A nanobody against a tetratricopeptide repeat protein

The target was a tetratricopeptide repeat protein from Cytophagales, possibly a single domain of it: MNTERIKLLEKFIAEDPDDAFSRYALALELSNDDPNKAVTILLALIKDNPQYVPTYYQVGLLLLDQNRLEEAKIILEQGIKTARLQNEHKAATELKQLFEELD

The starting nanobody was: QVKLEESGGGLVQAGGSLRLSCAASGRINSFMIFGWFRQTPGKERELVAAIRSEDGKTHYADSVKGRFTISRDNAKSTVYLQMNSLKPEDTAVYYCAAFDVERLLDYWGPGTQVTVSS

A model of the two together, with the target as the first chain:
Amino acid sequence: MNTERIKLLEKFIAEDPDDAFSRYALALELSNDDPNKAVTILLALIKDNPQYVPTYYQVGLLLLDQNRLEEAKIILEQGIKTARLQNEHKAATELKQLFEELD
Amino acid sequence: QVKLEESGGGLVQAGGSLRLSCAASGRINSFMIFGWFRQTPGKERELVAAIRSEDGKTHYADSVKGRFTISRDNAKSTVYLQMNSLKPEDTAVYYCAAFDVERLLDYWGPGTQVTVSS
Repeated sequence: MNTERIKLLEKFIAEDPDDAFSRYALALELSNDDPNKAVTILLALIKDNPQYVPTYYQVGLLLLDQNRLEEAKIILEQGIKTARLQNEHKAATELKQLFEELD
Repeated sequence: QVKLEESGGGLVQAGGSLRLSCAASGRINSFMIFGWFRQTPGKERELVAAIRSEDGKTHYADSVKGRFTISRDNAKSTVYLQMNSLKPEDTAVYYCAAFDVERLLDYWGPGTQVTVSS
């Protein structure tokens, strides 16, 4: 992984290893080649930074793609609550739309 | 799709200043990192500065810290590079880039020449 995008993300991580944006972005770099590892990293990010709203939608999608429906439902519900509490209404709407497709 | 176009390049004396602009159009989102890169003939393109759309966090190459400032006007979808205390070694083609970290897509402008005379 030698793209300028990846190198830049690594510079942000070197400056702040707990940086949620860069952890999120680097996990997505793996999503096509190693989706199980991407899920593991994103779930750890939820544990370490439950207020980083973007994580919930992406891990929900990956869990759905893996047919892990009950896990996806739990994660998406948590994401909807979190997004609403932070007044991130567009994100909450997108999460709710995805959640409703599980029924 | 994102389209980038640089402007503001030119010839300037050492010690002078220039401000580069990068107009971004298309599907811009908060998951983009905008950056300025530069390249001299025969060398690899190098990062100069970057700014994150999500929170405005910046990164600078060591060679430009304290002299260059990256900024963004969210309303106009424009990224700026203010270059002060210019040196002849800052001479290069400067490229604007946008990295969409969700879609894993990279966009590049055509570049603008900056020439710093001694």

The target site was mostly helical. L8, F12, F21, Y24 and L28 offered hydrophobic surface, alongside charged E4, R5, E15, D16 and D19. The binder met it with all three CDR loops and part of its framework. Numbering is sequential along each chain, not an antibody scheme.

All structures and binding outcomes here came from computation, not measurement. Each variant was compared with its parent, the best design up to that point.

F31G+L104I came out far behind in the prediction. In CDR1, glycine gave up the phenylalanine's packing against target Y24 and P54. In CDR3, isoleucine kept target L28 but lost R5 and E29. Either loss could have mattered.

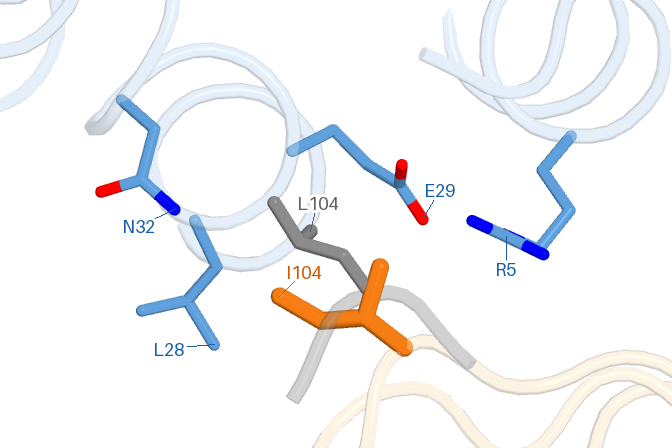
L104I near target R5, L28 and E29, with the old side chain gray, the new one orange and target residues blue. Only one of the repeated predictions is pictured each time, with dashes for its possible hydrogen bonds; only those that persist from model to model count as bonds in the text.

L104H+D106Q was much less likely to bind, by the model. Histidine likewise packed only against target L28, while glutamine replaced a CDR3 salt bridge to target R5 with a hydrogen bond. Leucine probably fitted position 104 better.

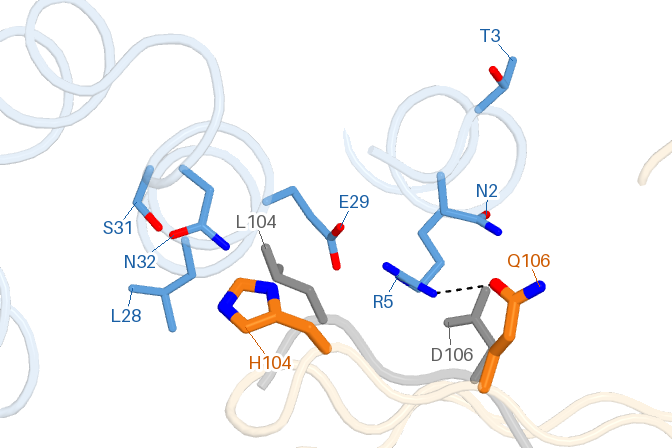
L104H+D106Q with target R5, L28 and E29.

F31M+K57R improved the modelled interface. Flexible methionine kept target Y24 and exchanged P54 for F21. In CDR2, arginine retained the lysine's contacts with target F12 and D16 and added a salt bridge to D19, as its broad charged tip allows. Their separate contributions were unknown, and the pair was carried forward in the new parent.

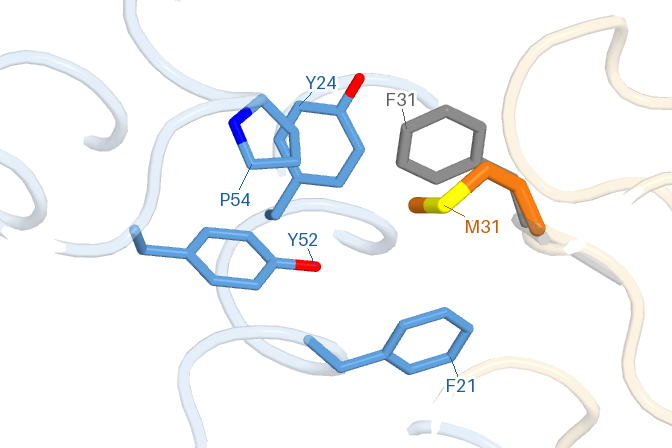
F31M with target F21, Y24, Y52 and P54.

With M31G+E102L+L105R, the modelled interface deteriorated sharply. Glycine again stripped position 31 of its aromatic packing. Leucine at 102 in CDR3 lay against target F21 and Y24 but could not hydrogen-bond to the tyrosine as glutamate had. Position 105 only grazed target R5, before and after.

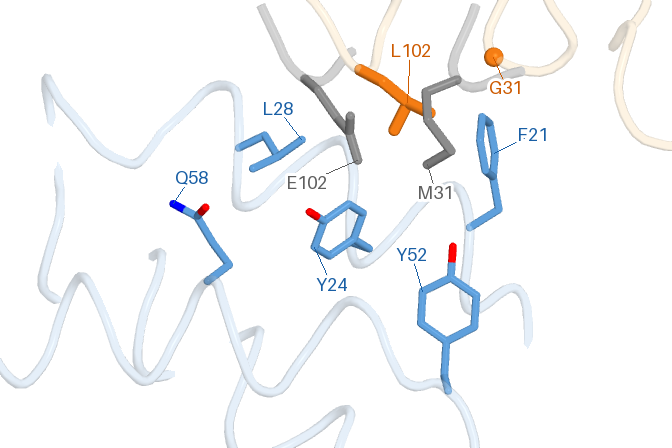
M31G+E102L with target F21, Y24 and L28.

M31G+F99L+D106S was expected to reduce affinity greatly. Leucine at 99 in CDR3 lost target L8, and serine held target R5 by a hydrogen bond instead of a salt bridge. Glycine at 31, common to several large setbacks, was a likely contributor.

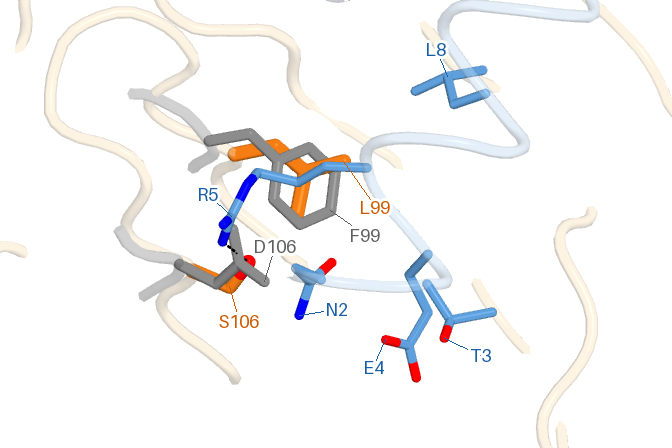
F99L+D106S with target E4, R5 and L8.

D100N+D106S fell behind in the prediction. Serine again hydrogen-bonded to target R5, which binder D100 had only brushed and asparagine did not steadily reach. Losing both negative charges near an arginine may have hurt, as may the lost packing of binder I33 on target F12.

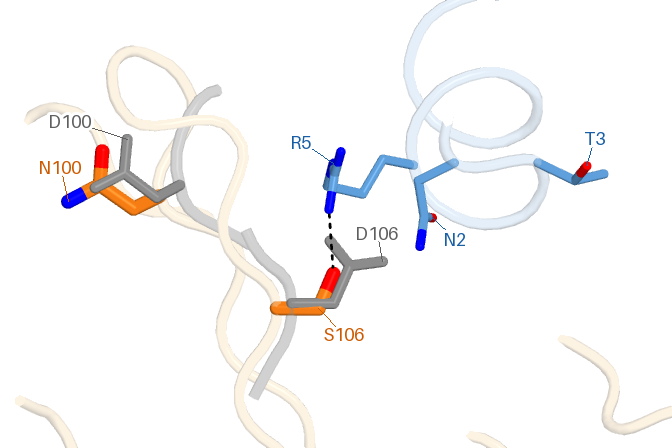
D100N+D106S with target N2, T3 and R5.

R57T+F99W was less likely to bind, by the model. Short, neutral threonine kept target F12 but forfeited the salt bridges to D16 and D19. Tryptophan reached target L9 and E29 but left L8, while binder framework residues F37 and L47 lost contacts. The larger ring evidently did not compensate.

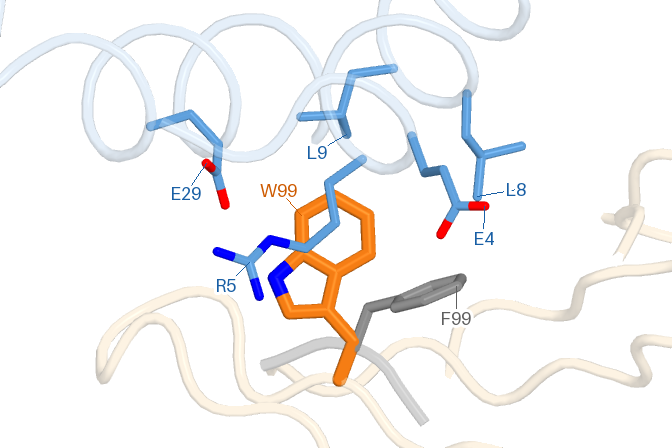
F99W with target R5, L8, L9 and E29.

The modelled interface deteriorated with E54N+L104P+L105S. Asparagine in CDR2 kept target F21 but lost the packing and hydrogen bond with target Y52. Proline, which also constrains the backbone, gave up target L28 and E29. Position 105 stayed peripheral.

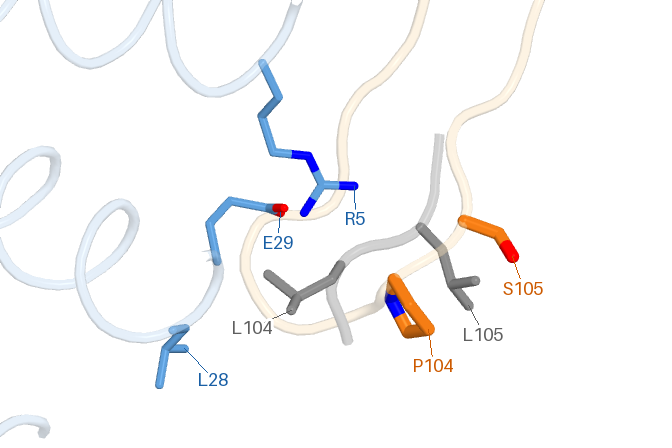
L104P+L105S with target R5, L28 and E29.

E54I+R57K+E102L was expected to reduce affinity. Isoleucine kept target F21 but not Y52, lysine dropped the salt bridge to target D19, and leucine scarcely reached target Y24. Polar links weakened at all three positions, so none could be singled out.

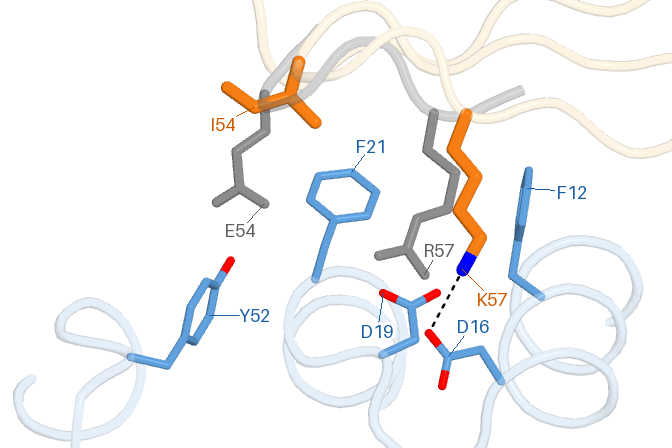
E54I+R57K with target F12, D16, D19, F21 and Y52.

I33E+A50G+F99N came out well behind the parent, by a large margin in the prediction. Binder I33 in CDR1, A50 in CDR2 and F99 had all packed against target L8, and none of their replacements did. Glutamate also lost target F12. Charged and polar groups probably suited this greasy patch poorly.

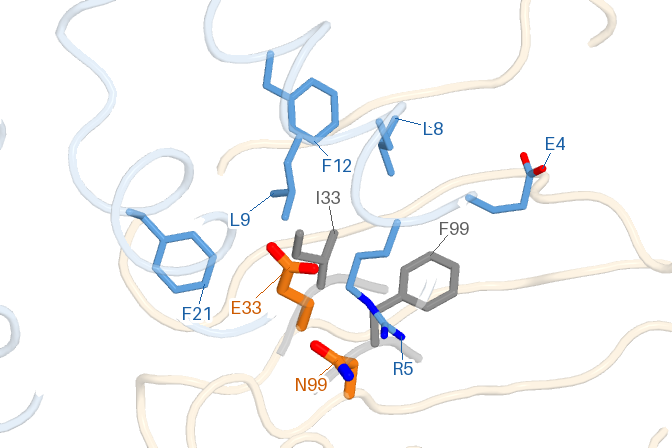
I33E+F99N with target R5, L8, F12 and F21.

L105R+D106S left predicted affinity about unchanged. Arginine remained peripheral, serine hydrogen-bonded to target R5, and binder framework R45 gained a salt bridge to target E4. The salt bridge at 106 thus looked dispensable. This cast suspicion on D100N in the earlier pairing with D106S, although its sparse contacts explained little.

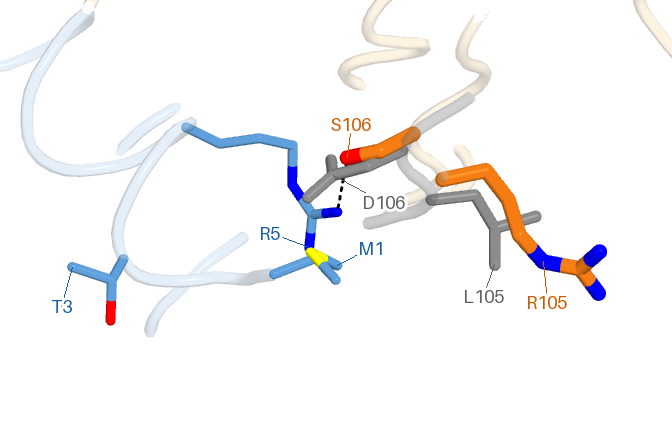
L105R+D106S with target M1, T3 and R5.

I33V+A50V+L105I made binding less likely, by the model. The smaller valine at 33 lost target F12, the larger valine at 50 traded target L8 for F12, and position 105 remained marginal. Everything stayed hydrophobic, which suggested that shape mattered too.

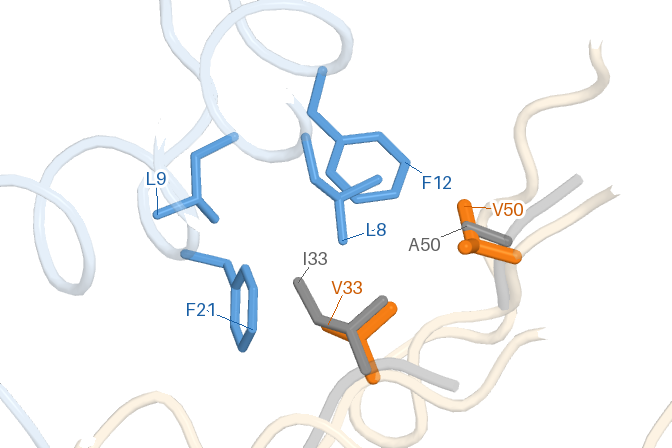
I33V+A50V with target L8, F12 and F21.

F99L+L105R came out roughly level in the prediction. Leucine kept target R5 but lost L8, while binder V101 gained packing on R5 and arginine at 105 stayed at the edge. With both F99L and D106S tolerated alongside L105R, M31G became the stronger suspect in their earlier combination.

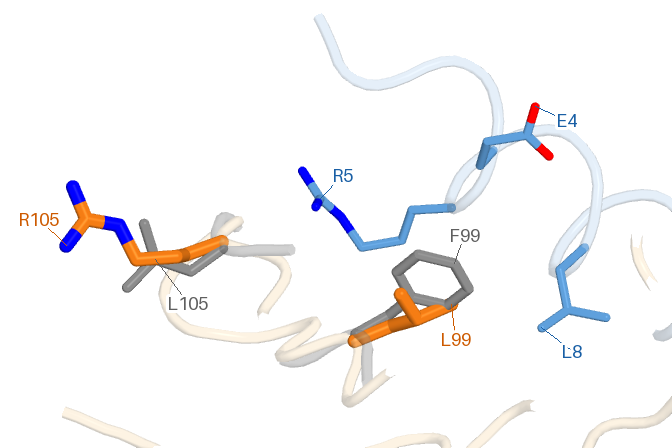
F99L+L105R with target E4, R5 and L8.

R52H+D100N was expected to reduce affinity severely. Histidine in CDR2 preserved the arginine's packing on target F12 and F21 and its hydrogen bond to S22, but made no polar link to D19. Binder D55 now sat near that aspartate, a possible repulsion, and binder I33 lost target L8 and F12. Asparagine at 100 again made no steady contact.

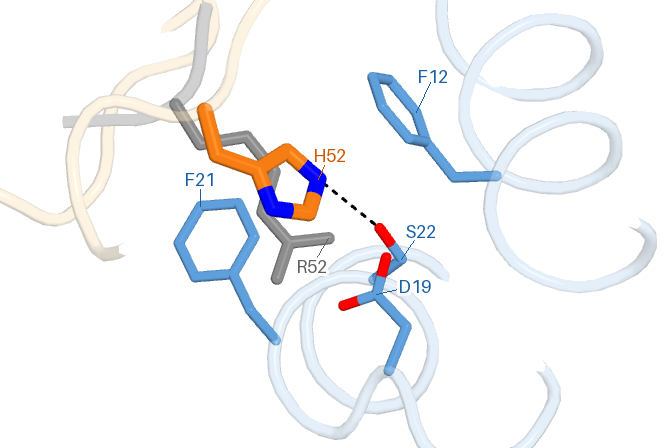
R52H with target F12, D19, F21 and S22.

R52K+E54D+E102L caused a large deterioration of the modelled interface. Lysine kept the salt bridge to target D19 but lost the hydrogen bond to S22. The shorter aspartate lost target Y52, and leucine lost Y24. Preserving the charges at 52 and 54 was not enough in this combination.

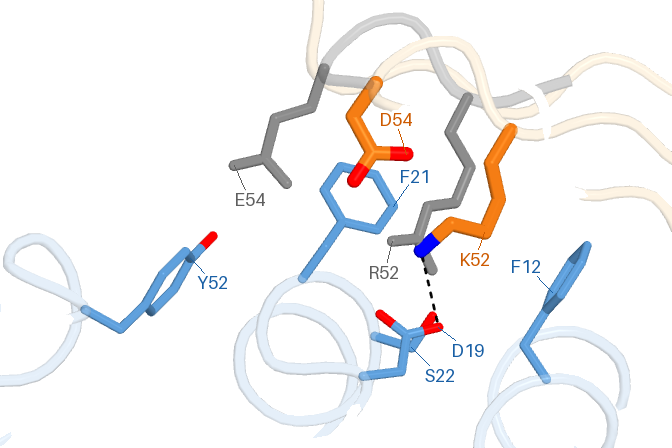
R52K+E54D with target D19, F21, S22 and Y52.

R52Q+E54I+D106S came out ahead in the prediction and became the parent. Glutamine packed on target F12 and F21 and hydrogen-bonded to both D19 and S22, whereas histidine and lysine had each missed one. Binder R57 still supplied a positive charge for D19. Isoleucine gave up target Y52 but offered F21 a nonpolar partner. Serine hydrogen-bonded to target R5, and the bridge from binder R45 to target E4 reappeared. No single mutation could be credited.

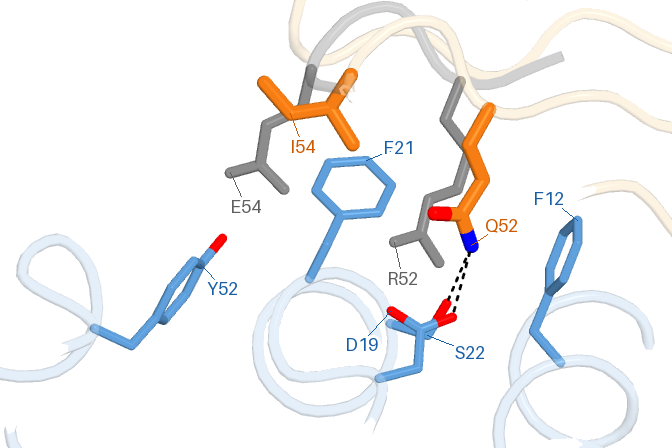
R52Q+E54I with target F12, D19, F21, S22 and Y52.

A50D+I54G+T58S was far less likely to bind, by the model, which could not place it reliably, so its contacts were unknown. In the parent, A50 sat against target L8 and F12, where a buried charge would plausibly be costly. Glycine removed the side chain that had met target F21, while binder T58 had been marginal.

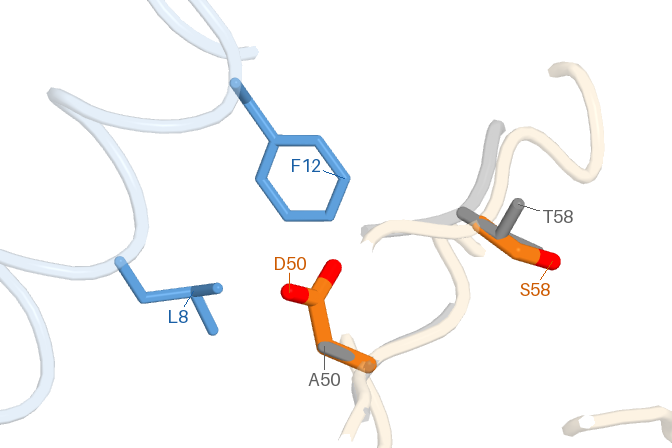
A50D+T58S, laid onto the parent's pose, with target L8 and F12.

With L104N+L105Y, the modelled interface deteriorated. Leucine at 104 had packed on target L28 and E29 and made a backbone hydrogen bond to R5, whereas asparagine only skimmed them. Tyrosine at 105 gained nothing, so the loss at 104 was the likelier cause.

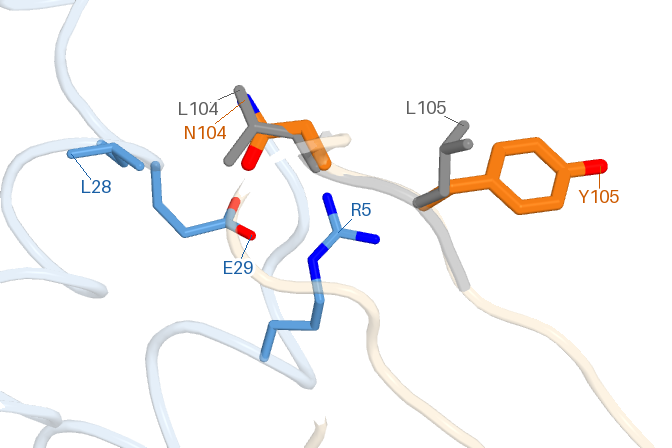
L104N+L105Y with target R5, L28 and E29.

The best design carried F31M+R52Q+E54I+K57R+D106S. It came out ahead of the start, with a confidently predicted interface: QVKLEESGGGLVQAGGSLRLSCAASGRINSMMIFGWFRQTPGKERELVAAIQSIDGRTHYADSVKGRFTISRDNAKSTVYLQMNSLKPEDTAVYYCAAFDVERLLSYWGPGTQVTVSS

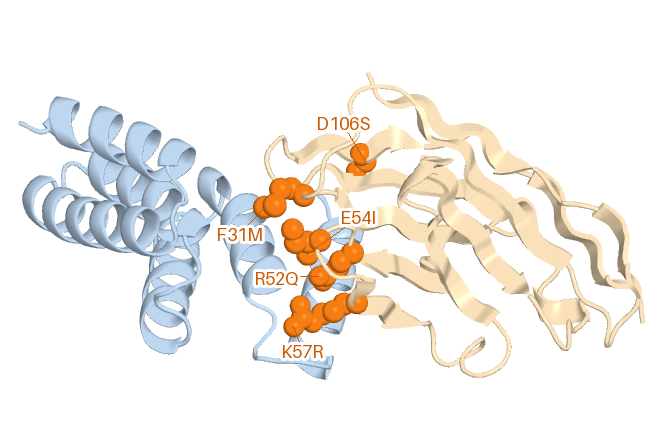
The final complex, with the target pale blue, the binder pale orange and side chains differing from the start as orange spheres.

The predictions favored close hydrophobic packing with well-placed polar partners around it. Binder I33, A50 and I54 covered target L8, F12 and F21, with phenylalanine or leucine tolerated at 99. Methionine at 31 lay against target F21 and Y24, and leucine at 104 against L28 and E29. The target's D16, D19 and S22 were best served by arginine at 57 with glutamine at 52, and its Y24 by a hydrogen bond from binder E102. Serine sufficed at 106, and position 105 contributed little contact.

The predictions argued against glycine at 31, acidic residues at 33 or 50, replacing L104, and the mutations D100N and E102L. Each was seen only alongside other mutations, so these cautions remained inferences from computed structures.